# Interface edits in a minibinder against a MOSC domain-containing protein

The target is a MOSC domain-containing protein from Roseobacteraceae.

Target sequence: MNNGKLLYIHTAVRTGRPMVSHESAIAVADAGLEGDRYLKGDGRFSRSPGSRDVTLFENEVLEALKKEHGLELQPNEHRRNLTTEGVALAQLVGKTFTVGAVTLEGLRPCNTCRFLNVASRKQVSVPLADRAGLICRVVKGGTINVSDPIKQR

Starting binder sequence: MKEPFLELQVIFESDSKDDFLNVQENVSDYIEFLIDEGDKKTVKQLKDIRKVFEKYWKKVYKAKPSEVPKILKKVRKEMRKVMKKNGLDKFLPN

This is the structural model for those sequences.
Amino acid sequence: MNNGKLLYIHTAVRTGRPMVSHESAIAVADAGLEGDRYLKGDGRFSRSPGSRDVTLFENEVLEALKKEHGLELQPNEHRRNLTTEGVALAQLVGKTFTVGAVTLEGLRPCNTCRFLNVASRKQVSVPLADRAGLICRVVKGGTINVSDPIKQR
Amino acid sequence: MKEPFLELQVIFESDSKDDFLNVQENVSDYIEFLIDEGDKKTVKQLKDIRKVFEKYWKKVYKAKPSEVPKILKKVRKEMRKVMKKNGLDKFLPN
């Protein structure tokens, strides 16, 4: 993995609420990002089993949607927390990697679901098949910042 | 709203652990969203469906890939019962 970089940080206080952009965020081990819907205020696990703490999405996929389908999807509309550049997220499944001072583990790909169509009011679930992002666990917490490097091990 | 029930079709057609976990998470997302929208009927139906996921998720999560199909066979049997009880027969596969 060469030259990975964090481009955008987004959170929502609840599912269905607007994603809010940040220049930095605090990641809490085994919990998620402070202020995000996956983290329930006390630093405990999310309500969803399987440790979905934080989600990543490749900015290159947003560019591909525009080029391939004429579909404009903004970073806040894919509803993943971390928009990345220069990282093949599918290769990080089962692996640990860093975003700045934070260590994440790739757990599984996000699947495409019709919920994203409802939330974005765009027909994105089919175009995003097999490239809808990566679900991660926070292994080591800390502060992440836009432009932080993303490095495998 | 019918979208969450269409998402459930994956449970009947895939033996993937990842698909099971992802659909479970999507159901939870829909419940939270629909509570805010005030769709009490769909929320009740999805909460009954979520109980099936709650019963089996640890077994699926911890299972070896070779064991997952047997667990999912049980999940599908219970899911059909819950969906029929909730008037969702039209979303069940043939």

All structures here are models, and every effect on binding is computed from them rather than measured.

## N22L

Asn22, in the binder's second helix, hydrogen-bonds to target Arg108 and the backbone of Pro109, and rests against Asn111. With leucine in its place, predicted affinity decreases sharply. The candidate has no reliable bound pose, but leucine's side chain cannot form hydrogen bonds, which probably makes it a poor match for this polar site.

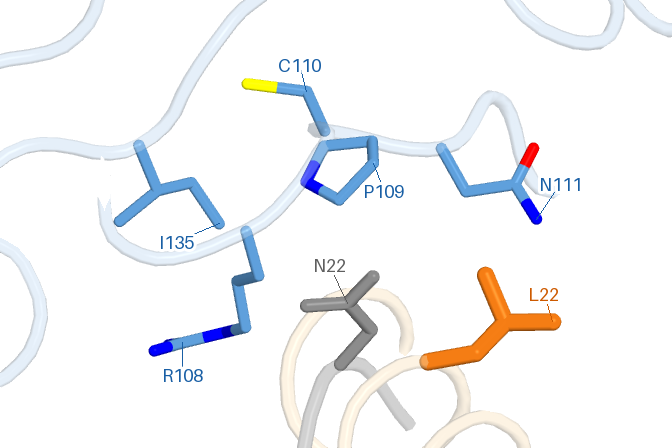
N22L beside target Arg108, Pro109 and Asn111, with the old side chain in gray, the new one in orange and target residues in blue. Throughout, dashed lines are the polar contacts of just the one model drawn; the text counts only contacts that most of the models share.

## E7F + L21Y + E25Q

Binder Glu7, in the first helix, touches target Cys113 and hydrogen-bonds to the Arg114 backbone. In the second helix, Leu21 lies against target Arg108, and Glu25 forms salt bridges with target Arg52 and Arg108. The candidate ranks far worse than the start. Its placement is uncertain, though losing acids and adding bulky rings beside these arginines could both contribute.

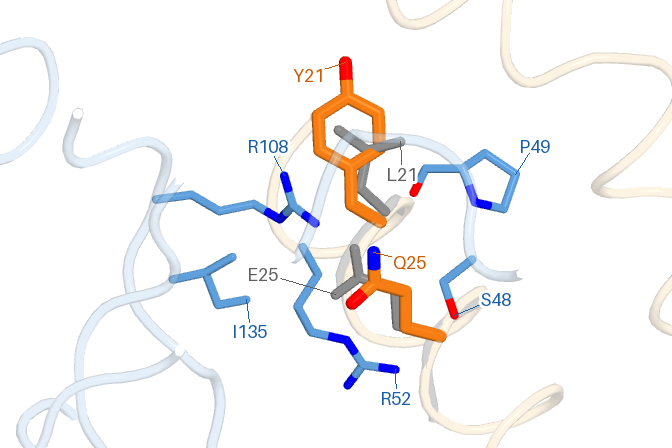
E25Q and L21Y, overlaid on the earlier design's pose, near target Pro49, Arg52 and Arg108.

## Y30W + W57Y

Binder Tyr30 contacts target Phe115 and hydrogen-bonds to its backbone, while Trp57, in the third helix, leans on target Pro49. Together the edits are expected to enhance affinity greatly, and this candidate becomes the running best.

Trp30 gives up the hydrogen bond but spreads across target Arg114, Phe115 and Val118. Tyr57 meets target Phe45 and Ser48 and bonds to the Pro49 backbone, and binder Arg50 gains a salt bridge with target Asp42. Broader coverage of the target helix by the larger indole is a plausible reason, although neither edit is tested alone.

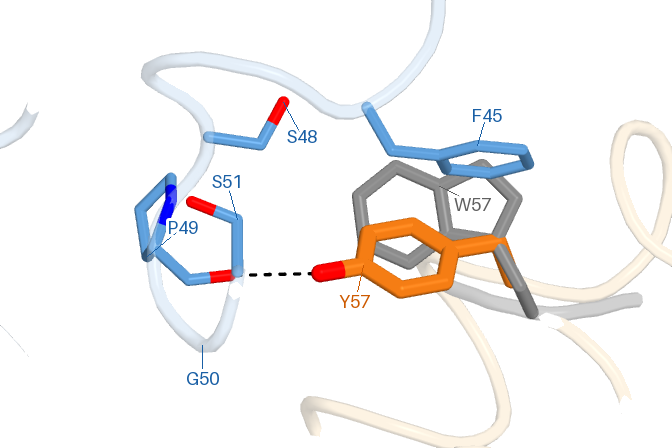
W57Y with target Phe45, Ser48 and Pro49.

## L6E + D18W + E25Q

Binder Leu6 touches target Arg114, Asp18 touches target Arg108, and Glu25 pairs with that same arginine while contacting target Arg52. Predicted affinity is essentially unchanged, so the edits are not kept.

Glu6 adds a salt bridge to target Arg114, and Trp18 reaches target Val93, Arg108 and Pro109. Gln25 holds Arg108 through a neutral hydrogen bond, and binder Arg50 loses its bridge to target Asp42. The gains and losses may cancel.

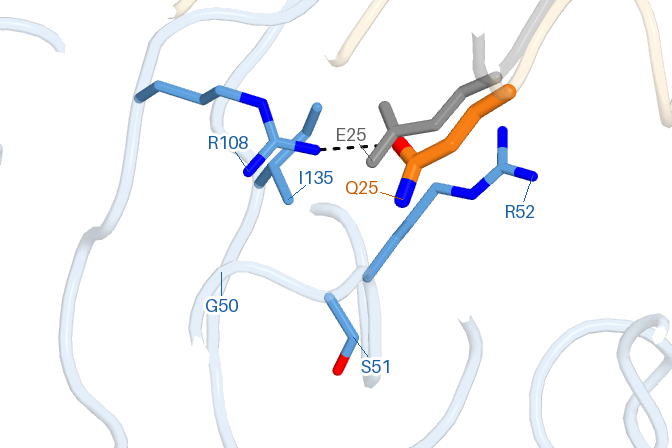
E25Q with target Arg52 and Arg108.

## E7D

Binder Glu7 sits against target Cys113 and Arg114, bonding to the latter's backbone. Shortening it to aspartate increases predicted affinity, and the edit is carried forward. Asp7 preserves those contacts and adds a salt bridge with Arg114. The shorter side chain seems to place its carboxylate where it can engage both the backbone and the charged group of the arginine.

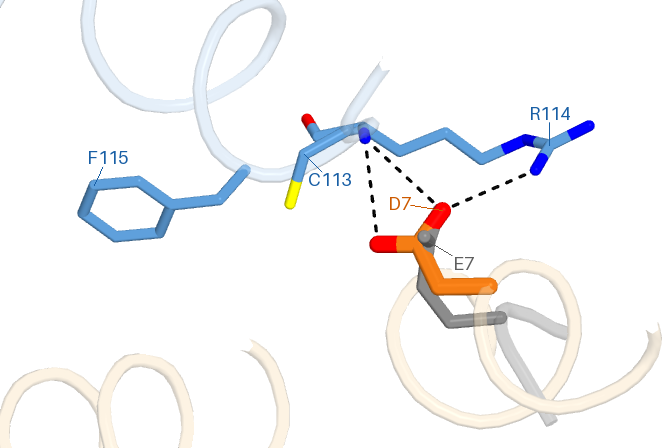
E7D beside target Cys113, Arg114 and Phe115.

## N22D

This edit puts a charge on binder position 22, where asparagine bonds to target Arg108 and the Pro109 backbone. The candidate ranks far worse than the running best.

Asp22 forms a salt bridge with target Arg108 and a hydrogen bond with Asn111, but the Pro109 bond disappears, as does the bond from binder Asn26 to target Asn111. Asparagine can donate a hydrogen bond to a backbone carbonyl and aspartate cannot, which likely matters more here than the added charge pair.

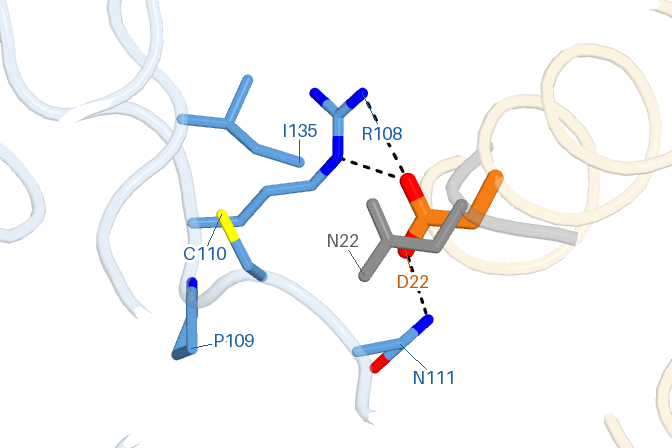
N22D among target Arg108, Pro109 and Asn111.

## N22D + Y57F

The same replacement of binder Asn22 now comes with removal of the hydroxyl from Tyr57, a residue that contacts target Phe45, Ser48 and the Pro109 backbone. A large decrease in affinity is predicted. Asp22 again lacks the bond to target Pro109, and Phe57 retains only target Ser48. Because N22D is so damaging alone, the cost of Y57F remains unclear.

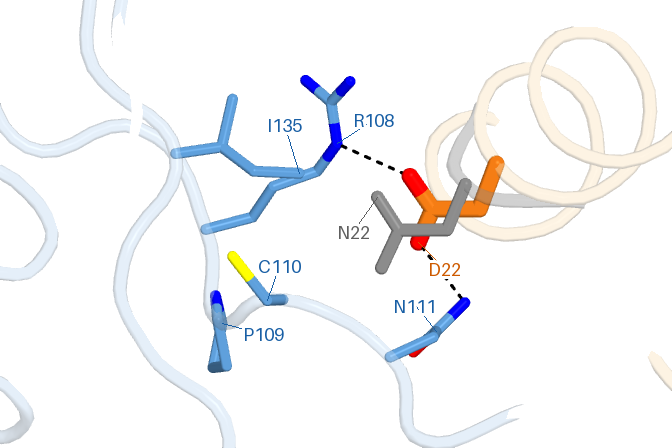
N22D in this candidate, with target Arg108, Pro109 and Asn111.

## D7V + W30A + E32D

Binder Asp7 pairs with target Arg114, and Trp30 covers the target helix around Phe115. Binder Glu32 bridges to target Arg14 and hydrogen-bonds to Thr15. These edits are expected to reduce affinity severely, and the model yields no dependable complex. Valine removes a charge, alanine removes a broad ring and aspartate shortens an acid's reach, so any of them could be responsible.

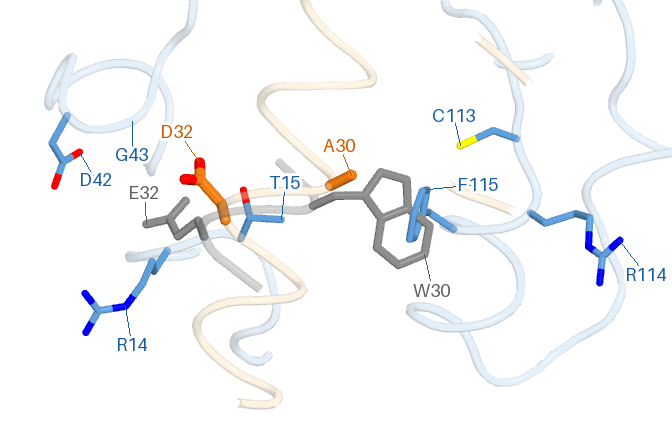
E32D and W30A with target Arg14, Thr15, Arg114 and Phe115.

## D18R + L21S

Binder Asp18 and Leu21 both rest against target Arg108. Changing them to arginine and serine makes the candidate rank far worse. There is no trustworthy pose to inspect, but Arg18 may repel the target arginine, and serine offers little surface to support its long side chain.

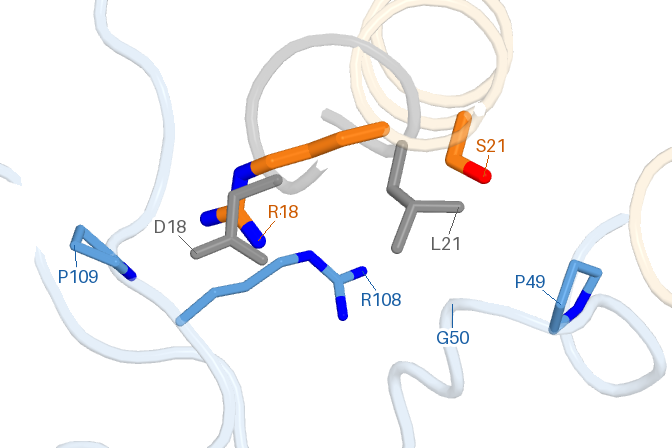
D18R and L21S near target Pro49, Gly50, Arg108 and Pro109.

## Q24A + I35E + Y57W

Binder Gln24 touches target Phe45, Ile35 has no lasting target contact, and Tyr57 lies along the target loop from Phe45 to Pro49. Predicted affinity increases, and all three edits enter the running best.

Glu35 forms a salt bridge with target Arg14. The restored Trp57 keeps the tyrosine's contacts and adds target Ser51. Ala24 still meets target Phe45, now joined by binder Phe53. The new charge pair and a closer fit around the loop may both help. Tryptophan's return also hints that Y30W drove the earlier gain.

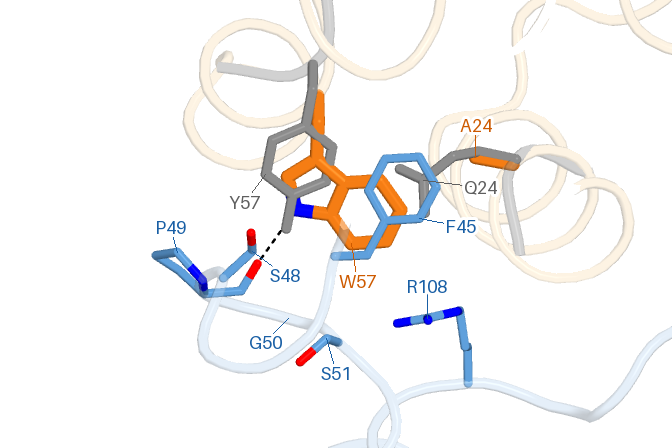
Y57W and Q24A with target Phe45, Ser48, Pro49 and Ser51.

## Y61E

Tyr61, in the binder's third helix, covers target Pro49 and Gly50. Glutamate here is expected to reduce affinity. Glu61 only grazes target Ser48, while binder Glu25 loses its hydrogen bonds with target Arg52 and binder Glu54 its bridge to target Arg44. A flat ring probably suits this uncharged stretch of loop and helps steady nearby contacts.

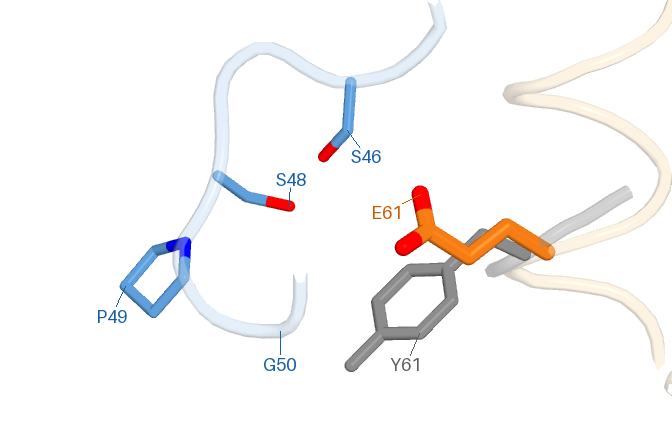
Y61E beside target Ser48, Pro49 and Gly50.

## L21M

Binder Leu21, which lies against target Arg108, becomes methionine. The candidate ranks about level with the running best, and leucine stays. Met21 keeps the Arg108 contact and also reaches target Gly50, suggesting that either hydrophobic side chain supports the arginine adequately.

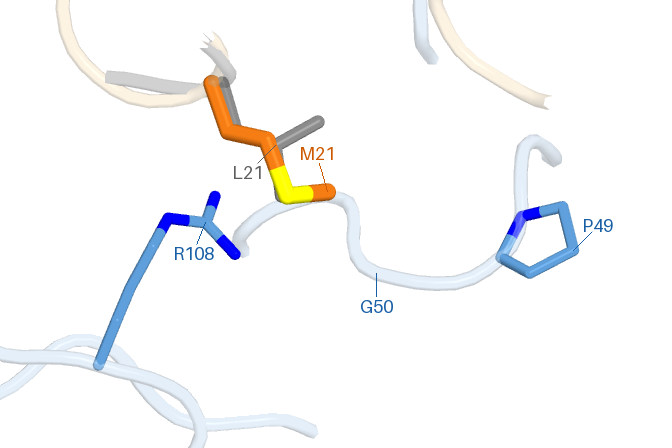
L21M with target Pro49, Gly50 and Arg108.

## S28D + E32D + F33Y

Binder Ser28 only brushes target Asp42 and Phe45. Binder Glu32 engages target Arg14 and Thr15, and its neighbor Phe33 nestles against target Gly16, Phe115 and Val118. With these edits, predicted affinity decreases.

Asp28 and Asp32 both pair with target Arg44, while Tyr33 keeps the phenylalanine's contacts. However, position 32 loses its hydrogen bonds to target Thr15, and neither it nor binder Glu35 now bridges to target Arg14. The new pairings apparently fail to compensate, though the edits' effects cannot be separated.

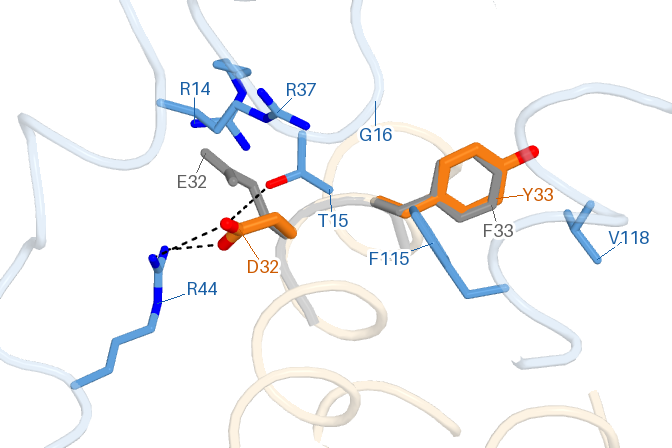
E32D and F33Y with target Arg14, Thr15, Arg44 and Phe115.

## L21V + E25K + D29A

Binder Leu21 and Glu25 both engage target Arg108, and Glu25 also bonds to target Arg52. Binder Asp29 forms a salt bridge with Arg52 and touches target Thr15 and Phe115. The candidate ranks far worse and cannot be placed with confidence. Reversing one negative charge and deleting another opposite these arginines is a likely cause, and the shorter valine may add to it.

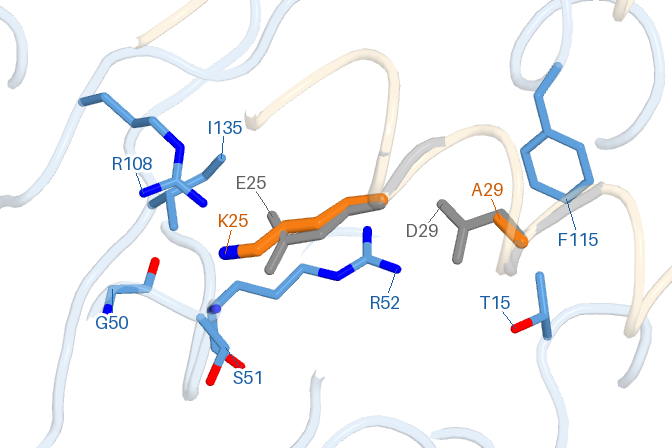
E25K and D29A, overlaid on the earlier design's pose, near target Thr15, Arg52 and Arg108.

## L21E + A24T

Binder Leu21 contacts target Arg108, and binder Ala24 faces target Phe45. This pair of edits is expected to reduce affinity, even though Glu21 gains a salt bridge with Arg108.

Thr24 still touches Phe45, but binder Phe53 no longer does. Binder Trp57 also loses target Ser51, and Glu35 its bridge to target Arg14. The branched threonine may crowd the loop, or position 21 may prefer a hydrophobic residue.

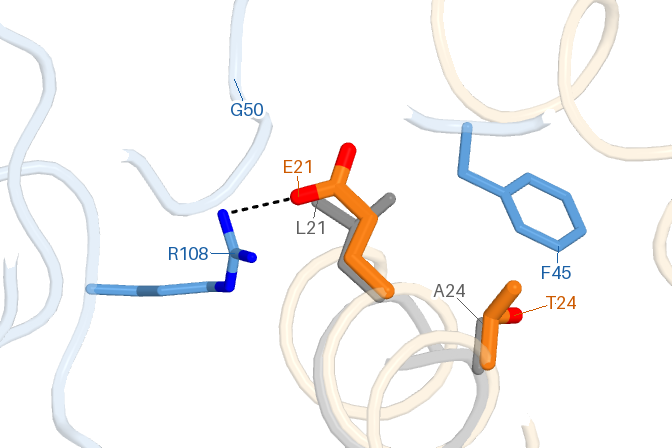
L21E and A24T with target Phe45, Gly50 and Arg108.

## D7Y + E54D + Y61I

Binder Asp7 holds target Arg114, binder Glu54 pairs with target Arg44 and touches Phe45, and binder Tyr61 covers target Pro49 and Gly50. Predicted affinity decreases steeply, with no well-defined pose. Tyrosine cannot replace the aspartate's salt bridge, and the shorter acid at 54 and missing ring at 61 may loosen the third helix's contacts.

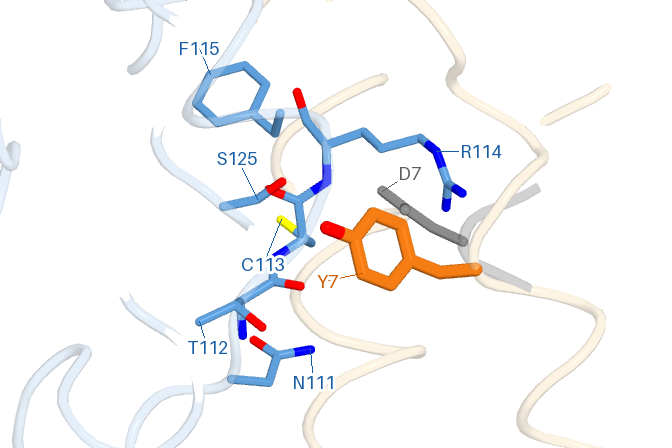
D7Y, overlaid on the earlier design's pose, near target Cys113, Arg114 and Phe115.

## The best design and what the predictions favor

The best design is the candidate produced by Q24A + I35E + Y57W. Relative to the start it carries E7D + Q24A + Y30W + I35E, with position 57 back at tryptophan. It ranks far better than the start and has a confidently predicted interface.

Final binder sequence: MKEPFLDLQVIFESDSKDDFLNVAENVSDWIEFLEDEGDKKTVKQLKDIRKVFEKYWKKVYKAKPSEVPKILKKVRKEMRKVMKKNGLDKFLPN

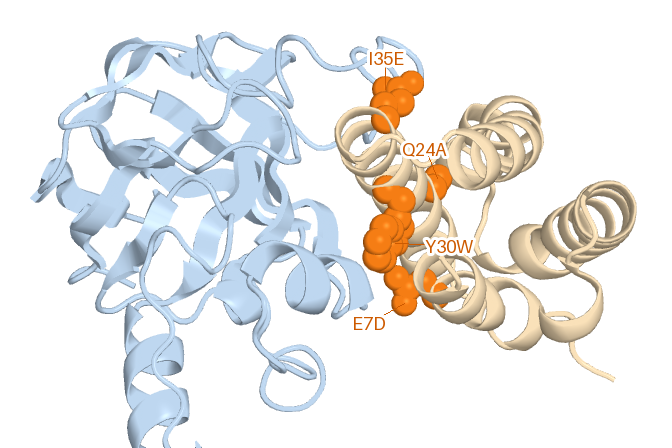
The final complex, with the target in pale blue, the binder in pale orange and side chains that differ from the start as orange spheres.

The predictions favor well-placed binder acids opposite the target's arginines: Asp7 at Arg114, Glu25 at Arg108, Asp29 at Arg52, Glu54 at Arg44, and Glu32, Glu35 and Asp36 at Arg14. They also favor aromatic cover, with binder Trp30 and Phe33 over target Phe115 and Val118, and binder Trp57 and Tyr61 along the target loop from Phe45 to Ser51. Single edits give the clearest support for binder Asp7, Tyr61 and the neutral amide of Asn22. Leucine or methionine serves at 21, while alanine at 24 is supported only in combination.

The changes to avoid are leucine or aspartate at 22 and glutamate at 61. Combined edits also argue against positive charges facing target Arg108, removing the ring at 30 and shortening binder Glu32. An added salt bridge is not enough to raise predicted affinity when existing hydrogen bonds or packing are lost along the way.